Substitutions in a nanobody against a bacterial TIR domain-containing protein

The target is a bacterial TIR domain-containing protein.

Target sequence: MARAQVFISYSGHDAFEANLLQYAIETMLAAEGVTAWAYQRDQARSEKDIAAALKQNVRESIATIFLVSPATLEGGAAQWMELAYADAFEVKTFILLHHLEYRELRAREHGVPPLLIASQCNAALEWKNIVGDIRSLVRGVHHP

Starting nanobody sequence: EVQLVESGGGLVQAGGSLRLSCVASGITISDFPMAWYRQPPGNERDWVATIVDDKTRYADSVKGRFTVSRDNAKNTLYLQMNSLEPEDTATYYCWDFFGAIWGQGTLVTVSS

Folding the sequences together gives this model.
Amino acid sequence: MARAQVFISYSGHDAFEANLLQYAIETMLAAEGVTAWAYQRDQARSEKDIAAALKQNVRESIATIFLVSPATLEGGAAQWMELAYADAFEVKTFILLHHLEYRELRAREHGVPPLLIASQCNAALEWKNIVGDIRSLVRGVHHP
Amino acid sequence: EVQLVESGGGLVQAGGSLRLSCVASGITISDFPMAWYRQPPGNERDWVATIVDDKTRYADSVKGRFTVSRDNAKNTLYLQMNSLEPEDTATYYCWDFFGAIWGQGTLVTVSS
């Protein structure tokens, strides 16, 4: 039984990258009892209300990792909704850029939510910083 | 350009062993999570193992039989497969989160 859940938001075009990230998070935070939830592995095929299930999974998570790639910029409507859920529920959100530089994201500000542009983004090489921050959240050192 | 080249596959009797290699270029494998996946004939790719720094995690079906490792100086990922079973027959792929391009894979056939 997982003690804490991390929600991974991603474009369907990035499914294998998200799956690897899911296992990497679970590997690094195994001692803390962290699981990572990602649609491809974890969404029950029998679920009749996918939107409600996604919303509830965000609400129940201690953090969301929002994987942003060029595919996100081309058609990330579902990811935008999940970002809005995380913001509304005050769930900590980490933005991880994949095959995308922050300057490219900013150049598209009219095509992406202002909330994303205002968020602190992590470059691909900084992924371990996200792991460290999640570890701190799980251990309850302090709710920043 | 990221390239991942798998090798070491072949035909082996059940109970035998093989060591697979994945040579990477265009990325430094120690910077990112790396994984092995496999695709049994007629099926989708399944996760086998993940390595992140010195930490590893395995699918239940391979725990205790397979060991993932890497040699950072050679930028190479390994999969040691022991006590092979016919159900391990698949094309094996290595995968990298942040530079990911699937290679051709390396075929492992385990005969009973």
């Amino acid at each position: 039984m997982a003690r804490a859940q991390v929600f991974i938001s991603y474009s369907g075009h990035d499914a294998f990258e998200a799956n690897l990230l899911q296992y990497a998070i679970e590997t690094m935070l195994a001692a803390e009892g962290v699981t990572a939830w990602a649609y491809q592995r974890d969404q029950a095929r029998s679920e009749k209300d996918i939107a409600a299930a996604l919303k509830q999974n965000v609400r129940e998570s201690i953090a969301t990792i929002f994987l942003v790639s060029p595919a996100t910029l081309e058609g990330g409507a579902a990811q935008w909704m999940e970002l809005a859920y995380a913001d509304a529920f005050e769930v900590k959100t980490f933005i991880l850029l994949h095959h995308l530089e922050y300057r490219e994201l900013r150049a598209r500000e009219h095509g992406v939510p202002p909330l994303l542009i205002a968020s602190q983004c992590n470059a691909a090489l900084e992924w371990k910083n996200i792991v460290g921050d999640i570890r701190s959240l799980v251990r309850g050192v302090h709710h920043p | 350009e990221v390239q991942l080249v798998e090798s070491g596959g072949g035909l082996v009797q059940a109970g035998g062993s093989l060591r697979l290699s994945c040579v990477a270029s265009g990325i430094t494998i120690s910077d990112f999570p790396m994984a092995w996946y496999r695709q049994p004939p007629g099926n989708e790719r399944d996760w086998v193992a993940t390595i992140v720094d010195d930490k590893t995690r395995y699918a239940d079906s391979v725990k205790g039989r397979f060991t993932v490792s890497r040699d950072n100086a050679k930028n190479t990922l390994y999969l040691q497969m022991n006590s092979l079973e016919p159900e391990d027959t698949a094309t094996y792929y290595c995968w990298d989160f942040f530079g990911a391009i699937w290679g051709q894979g390396t075929l492992v056939t385990v005969s009973s």

All structures and binding effects described here are computed, not measured, and would need experiments to confirm them.

Step 1. What happens when the binder changes P to F at position 33 and R to K at position 57? Prediction: The pair is predicted to impair binding greatly. In the starting design, binder P33 in CDR1 rests against target L20, A24 and W127, and binder R57 in CDR2 meets target T27. The variant cannot be placed reliably. A rigid phenyl ring may crowd that hydrophobic patch, but either substitution could be responsible.

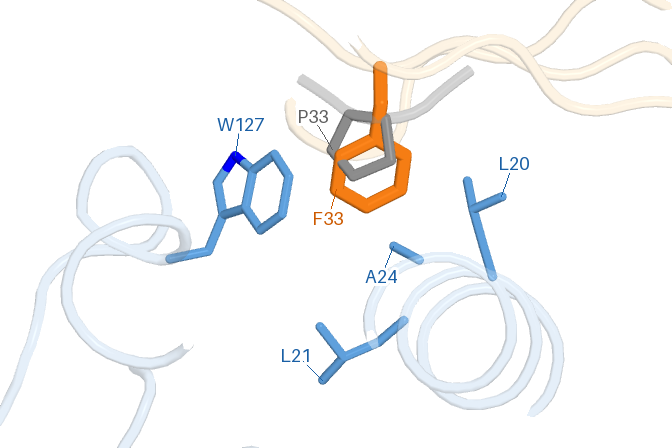
P to F at position 33 near target L20, A24 and W127, with the old side chain gray, the new one orange and target residues blue. These views use one predicted model apiece and draw its polar contacts as dashes; some don't hold up in repeat predictions, and the text doesn't count them.

Step 2. How does F to Y at position 32, in CDR1, fare? Prediction: It scores below the starting design. Binder F32 lies against target A124 and L125, while the tyrosine variant has no dependable pose. The added hydroxyl may be poorly suited to those nonpolar neighbors.

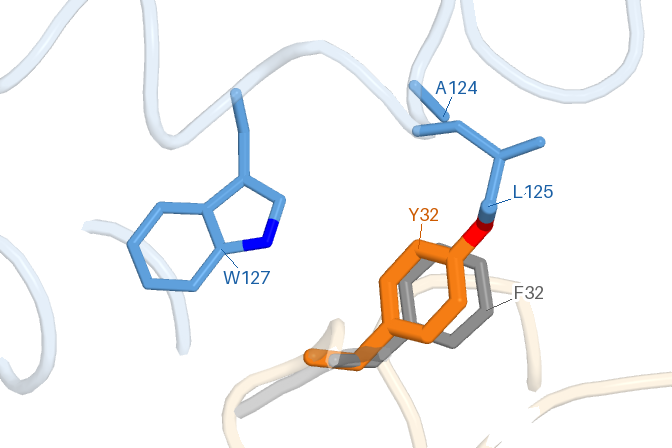
F to Y at position 32, with target A124, L125 and W127.

Step 3. What about D to G at position 53 with D to Y at position 96? Prediction: This variant comes out behind the starting design. Binder D53 in CDR2 forms a salt bridge with target K128, whereas binder D96 in CDR3 only grazes target L20. The new arrangement is uncertain. Glycine cannot keep the bridge, a plausible cost, though the tyrosine may also contribute.

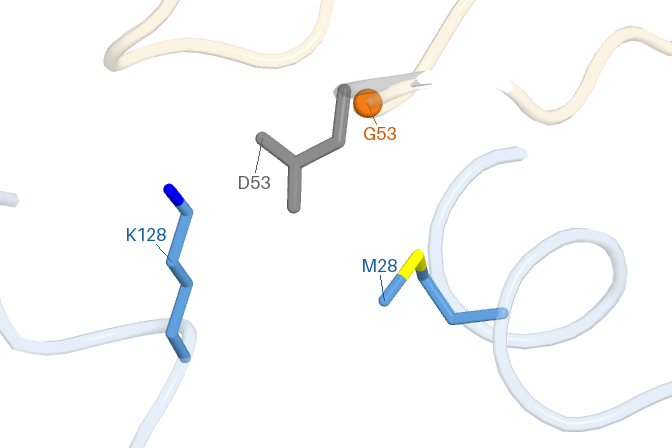
D to G at position 53, with target M28 and K128.

Step 4. What does V to S at position 52, in CDR2, do? Prediction: The modelled interaction gets weaker. Binder V52 nestles among target A24, M28 and W127. No trustworthy pose emerges with serine, which is probably too small and polar to cover this hydrophobic surface.

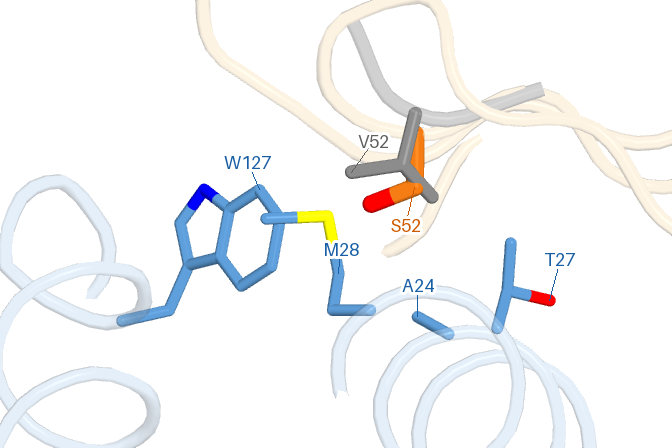
V to S at position 52, with target A24, M28 and W127.

Step 5. And V to L at position 52? Prediction: It ranks far worse than the starting design. Leucine is hydrophobic too, yet the variant finds no convincing placement. The space beside target A24, M28 and W127 may require valine's shorter, beta-branched shape.

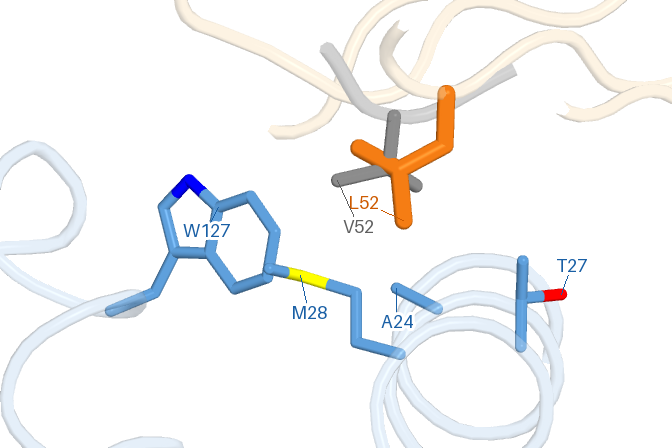
V to L at position 52, with target A24, M28 and W127.

Step 6. What follows from S to Y at position 30 with D to Y at position 53? Prediction: Together they are predicted to impair binding. Binder S30 in CDR1 has no lasting target contact, so giving up the bridge from binder D53 to target K128 seems the likelier cause. With paired substitutions and no reliable pose, this remains an inference.

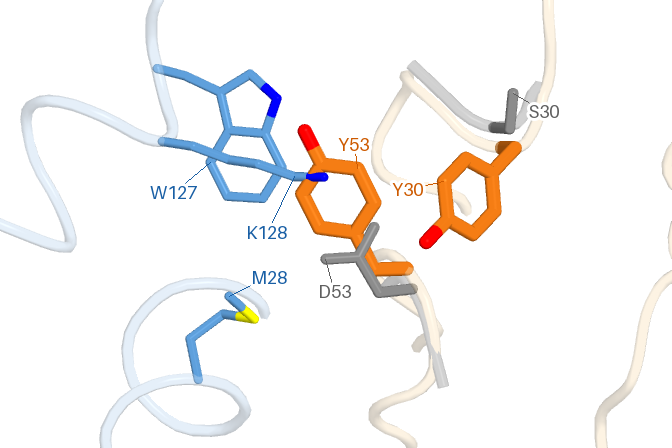
S to Y at position 30 and D to Y at position 53, overlaid on the earlier pose near target M28, W127 and K128.

Step 7. How does G to Q at position 99, in CDR3, compare? Prediction: It ranks about level with the starting design, which is retained. Glycine and glutamine alike only brush target H99, so the longer side chain appears to add little.

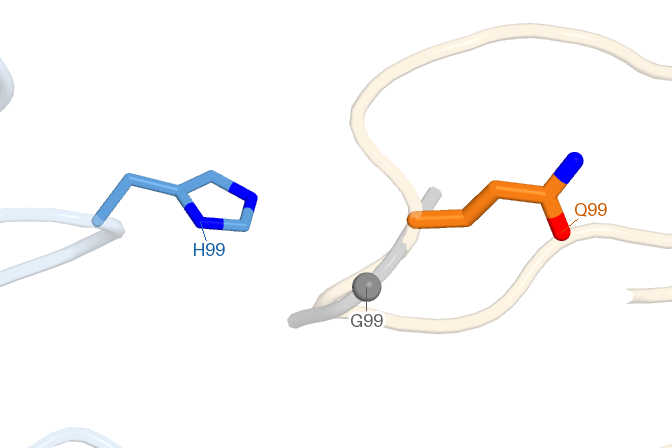
G to Q at binder position 99, with target H99.

Step 8. What if S to Y at position 30 accompanies W to V at position 95? Prediction: The pair scores below the starting design. Binder W95 in CDR3 spans target F16, E17 and L20, while binder S30 has no steady partner. The variant's pose is unresolved, but valine probably cannot cover what the broad indole ring does. The tyrosine's share is unknown.

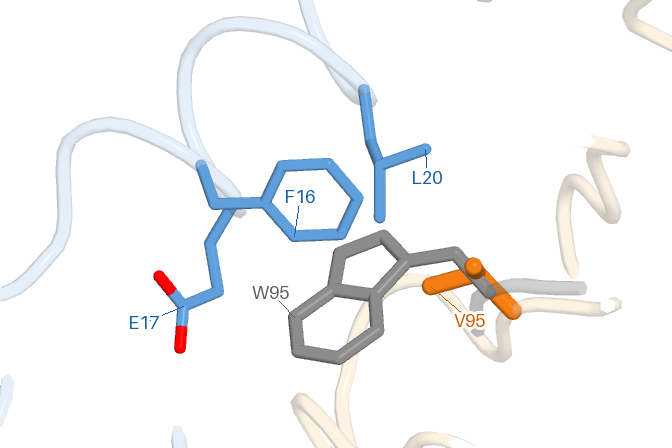
W to V at position 95, with target F16, E17 and L20.

Step 9. What is the effect of V to D at position 52? Prediction: The modelled interaction gets much weaker. No reliable pose is found, but burying a charge where valine meets target A24, M28 and W127 would likely be costly. Taken with serine and leucine, this suggests that both shape and hydrophobicity matter here.

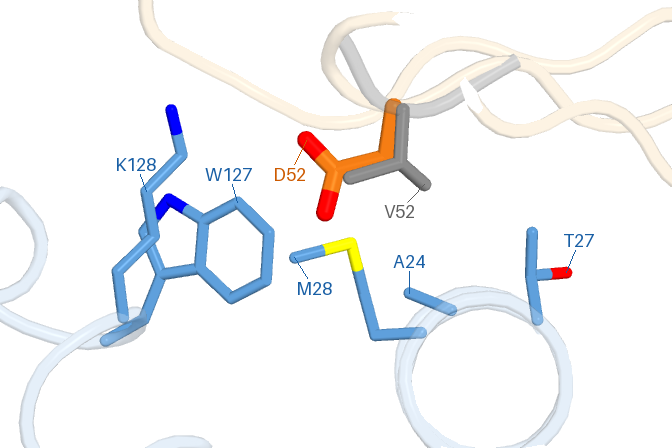
V to D at position 52, overlaid on the earlier pose near target A24, M28 and W127.

Step 10. How do R to S at position 57 and F to Q at position 98 fare? Prediction: They come out far ahead and give the best design so far. Binder S57 keeps arginine's contact with target T27 and adds a hydrogen bond, as a short hydroxyl side chain readily can with threonine. In CDR3, binder Q98 retains the backbone hydrogen bond to target H99 but loses phenylalanine's contact with target A124. Binder F97 also leaves target E17. The new bond may help, though neither substitution can be credited alone.

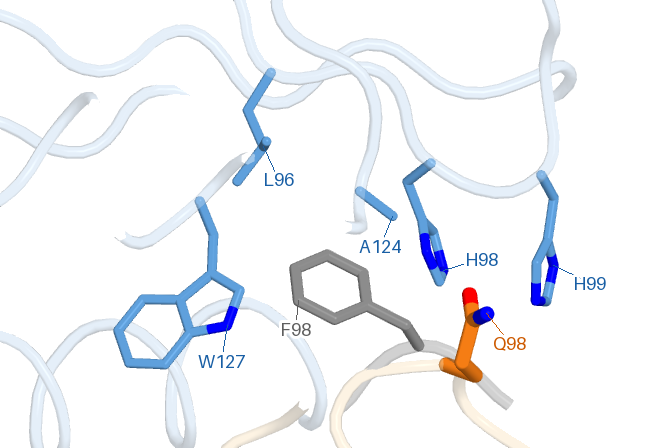
F to Q at binder position 98, with target H98, H99 and A124.

Step 11. With those carried forward, what do T to L at position 56 and F to I at position 97 do? Prediction: The variant ranks worse. Binder position 56 in CDR2 hardly reaches target T27 either way. In CDR3, binder F97 contacts target L21, L67 and L96, whereas isoleucine meets target L20 and L21. The binder's D31 and F32 lose packing as well. Isoleucine's shorter reach is a possible explanation.

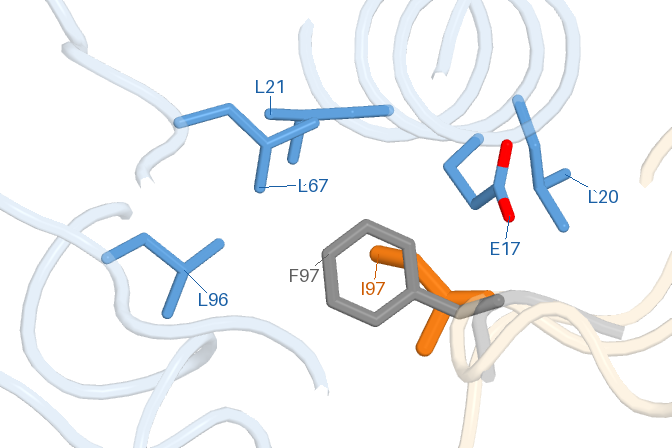
F to I at position 97, with target L20, L21, L67 and L96.

Step 12. What about D to S at position 31 with K to R at position 55? Prediction: Modelled binding is essentially unchanged, and neither is kept. Binder S31 in CDR1 preserves the backbone hydrogen bond to target W127 but loses contact with target L125. Binder R55 in CDR2 still lies against target M28 and adds a hydrogen bond to its backbone, yet sits near the like charge of target R135. Gains and losses may cancel.

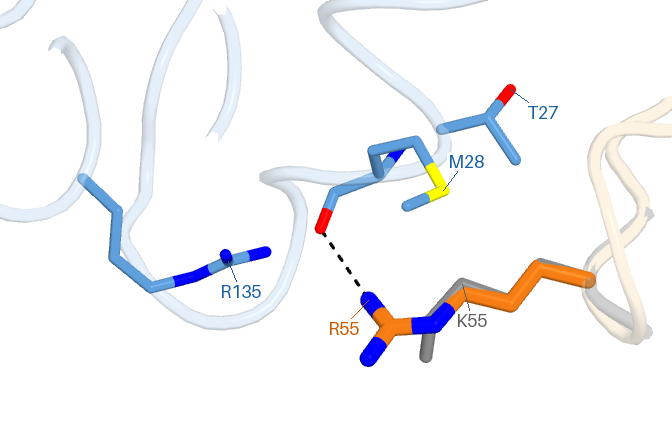
K to R at position 55, with target T27, M28 and R135.

Step 13. What does D to Y at position 53 do alone? Prediction: It scores below the best design so far. The salt bridge to target K128 gives way to packing against target M28 and W127, while binder F32 loses its own contact with that tryptophan. Aromatic contact apparently does not repay the lost charge pair.

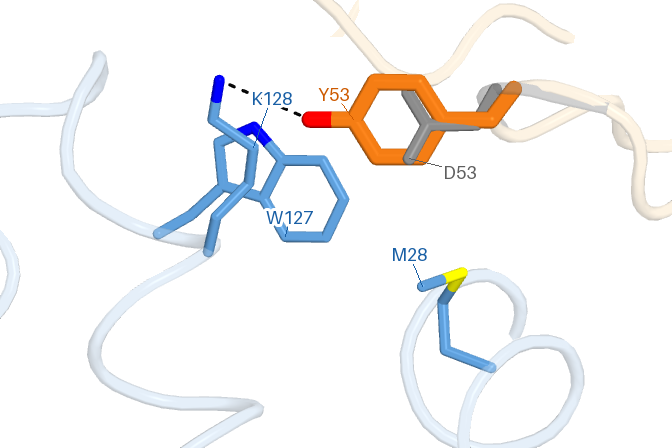
D to Y at position 53, with target M28, W127 and K128.

Step 14. How does P to L at position 33 compare? Prediction: It is predicted to improve binding and is carried forward. Leucine meets the same target L20, A24 and W127 as proline. Binder A35 now touches target L20, binder Y37 hydrogen-bonds to that residue's backbone, and binder W95 gains target E17. Against this, binder D31 loses target L125 and W127, and binder F32 loses target A124. A flexible aliphatic side chain may seat the binder better on this helix.

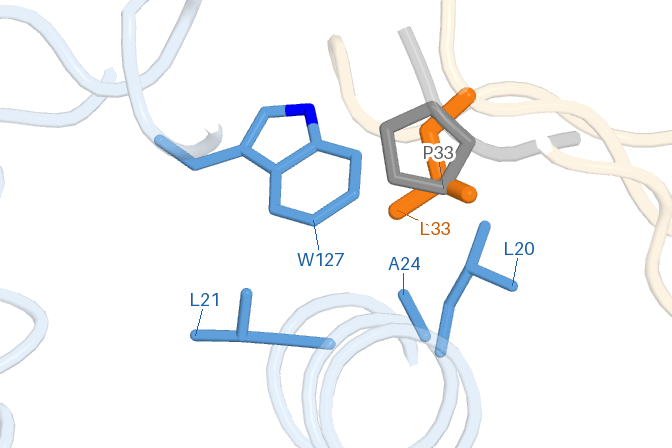
P to L at position 33, with target L20, A24 and W127.

Step 15. What happens with S to R at position 57 and G to T at position 99? Prediction: The modelled interaction gets weaker. Arginine trades serine's hydrogen bond to target T27 for contact with target Y23 and a salt bridge to target E26, but approaches the positive target R41. Binder T99 gains a backbone hydrogen bond to target H99, while binder Y37 loses its bonds to target N19 and L20. Repulsion and lost bonds may outweigh the additions.

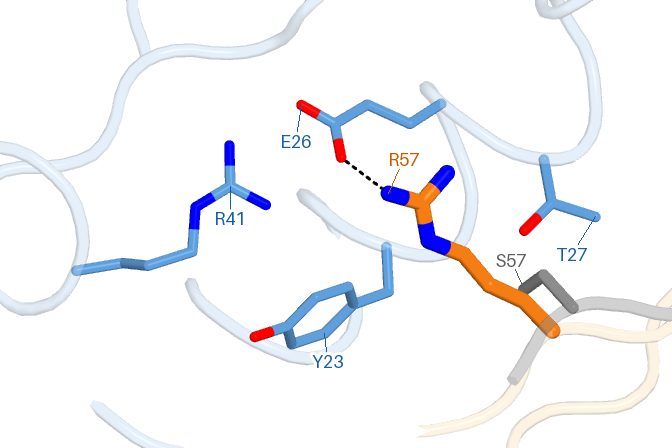
S to R at position 57, with target Y23, E26, T27 and R41.

Step 16. And D to G at position 53 by itself? Prediction: It comes out behind the best design so far. Glycine offers no steady contact in place of the bridge to target K128, and binder Y37 loses its bond to the backbone of target L20. As with tyrosine, the missing negative charge probably matters.

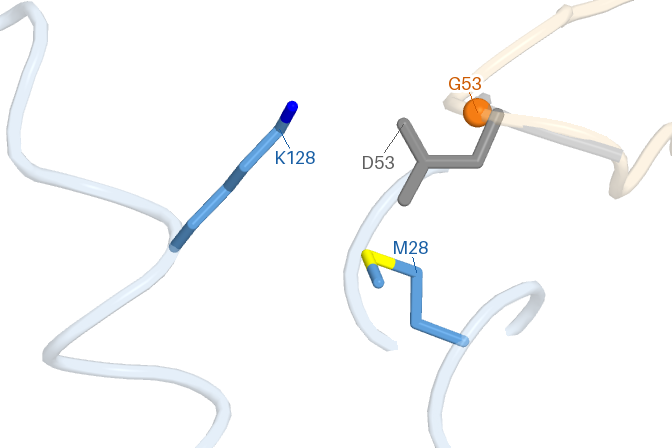
D to G at position 53, with target M28 and K128.

Step 17. What comes of L to Q at position 33 with Q to I at position 98? Prediction: The pair ranks far worse. Binder L33 covers target L20, A24 and W127, and binder Q98 touches target L125 while making a backbone hydrogen bond to target H99. The variant has no credible placement. A polar amide on the hydrophobic patch may be at fault, as may a beta-branched residue in the CDR3 loop.

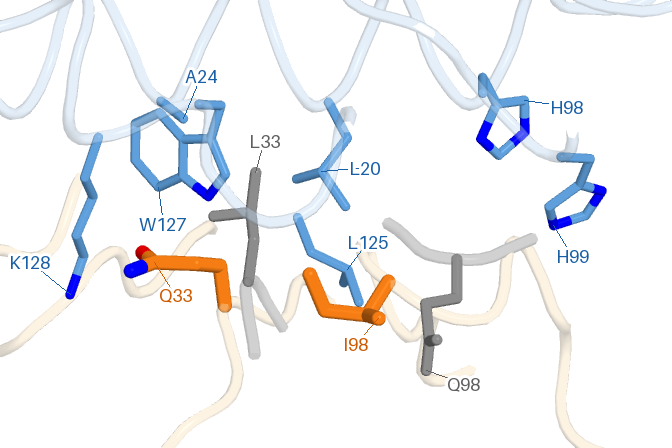
L to Q at position 33 and Q to I at position 98, overlaid on the earlier pose near target L20, A24, H99, L125 and W127.

Step 18. How do Q to Y at position 98 and G to N at position 99 fare? Prediction: They score above the best design so far, and both are kept. Binder Y98 retains glutamine's contacts and adds packing against target H99, which binder N99 only skims, much as glycine skims target E17 and H98. Binder T50 gains target L20 and binder A100 gains target E17, while binder F97 loses target L21. The ring's contact with histidine may help, but its effect is not isolated.

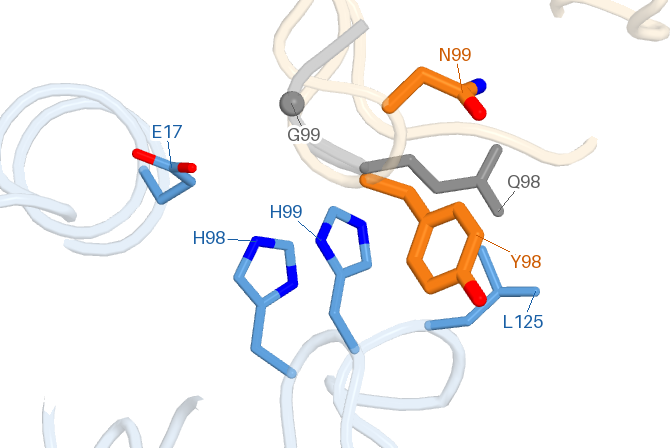
Q to Y at position 98 and G to N at position 99, with target E17, H98, H99 and L125.

The best design overall carries L33, S57, Y98 and N99. It comes out far ahead of the start in the prediction, with a confidently modelled interface.

Final nanobody sequence: EVQLVESGGGLVQAGGSLRLSCVASGITISDFLMAWYRQPPGNERDWVATIVDDKTSYADSVKGRFTVSRDNAKNTLYLQMNSLEPEDTATYYCWDFYNAIWGQGTLVTVSS

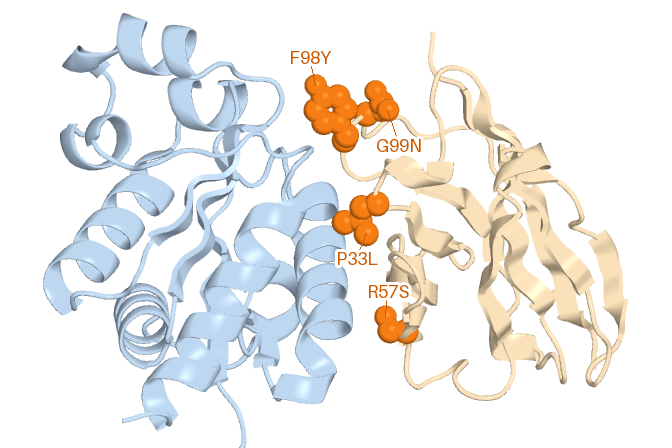
The final complex, with the target pale blue, the binder pale orange and side chains that differ from the start as orange spheres.

What does this target want from a binder? The predictions favor well-fitted hydrophobic cover for its helical surface: leucine at binder position 33 against target L20, A24 and W127, and compact valine at position 52 beside target M28 and W127. The binder's aromatic Y37, W95 and W102 gather around target F16, and its F32 and F97 remain in the best design.

Around that core, the predictions favor aspartate at binder position 53 for target K128. On the evidence of paired substitutions, they also favor serine at position 57 for target T27 and tyrosine at position 98 for target H99 and L125.

They argue against polar, charged or longer side chains at binder position 52, tyrosine at position 32 and removal of the charge at position 53. Phenylalanine or glutamine at position 33, smaller side chains at positions 95 and 97, and long basic ones at position 57 also look unfavorable, though those substitutions appear only in combination with others.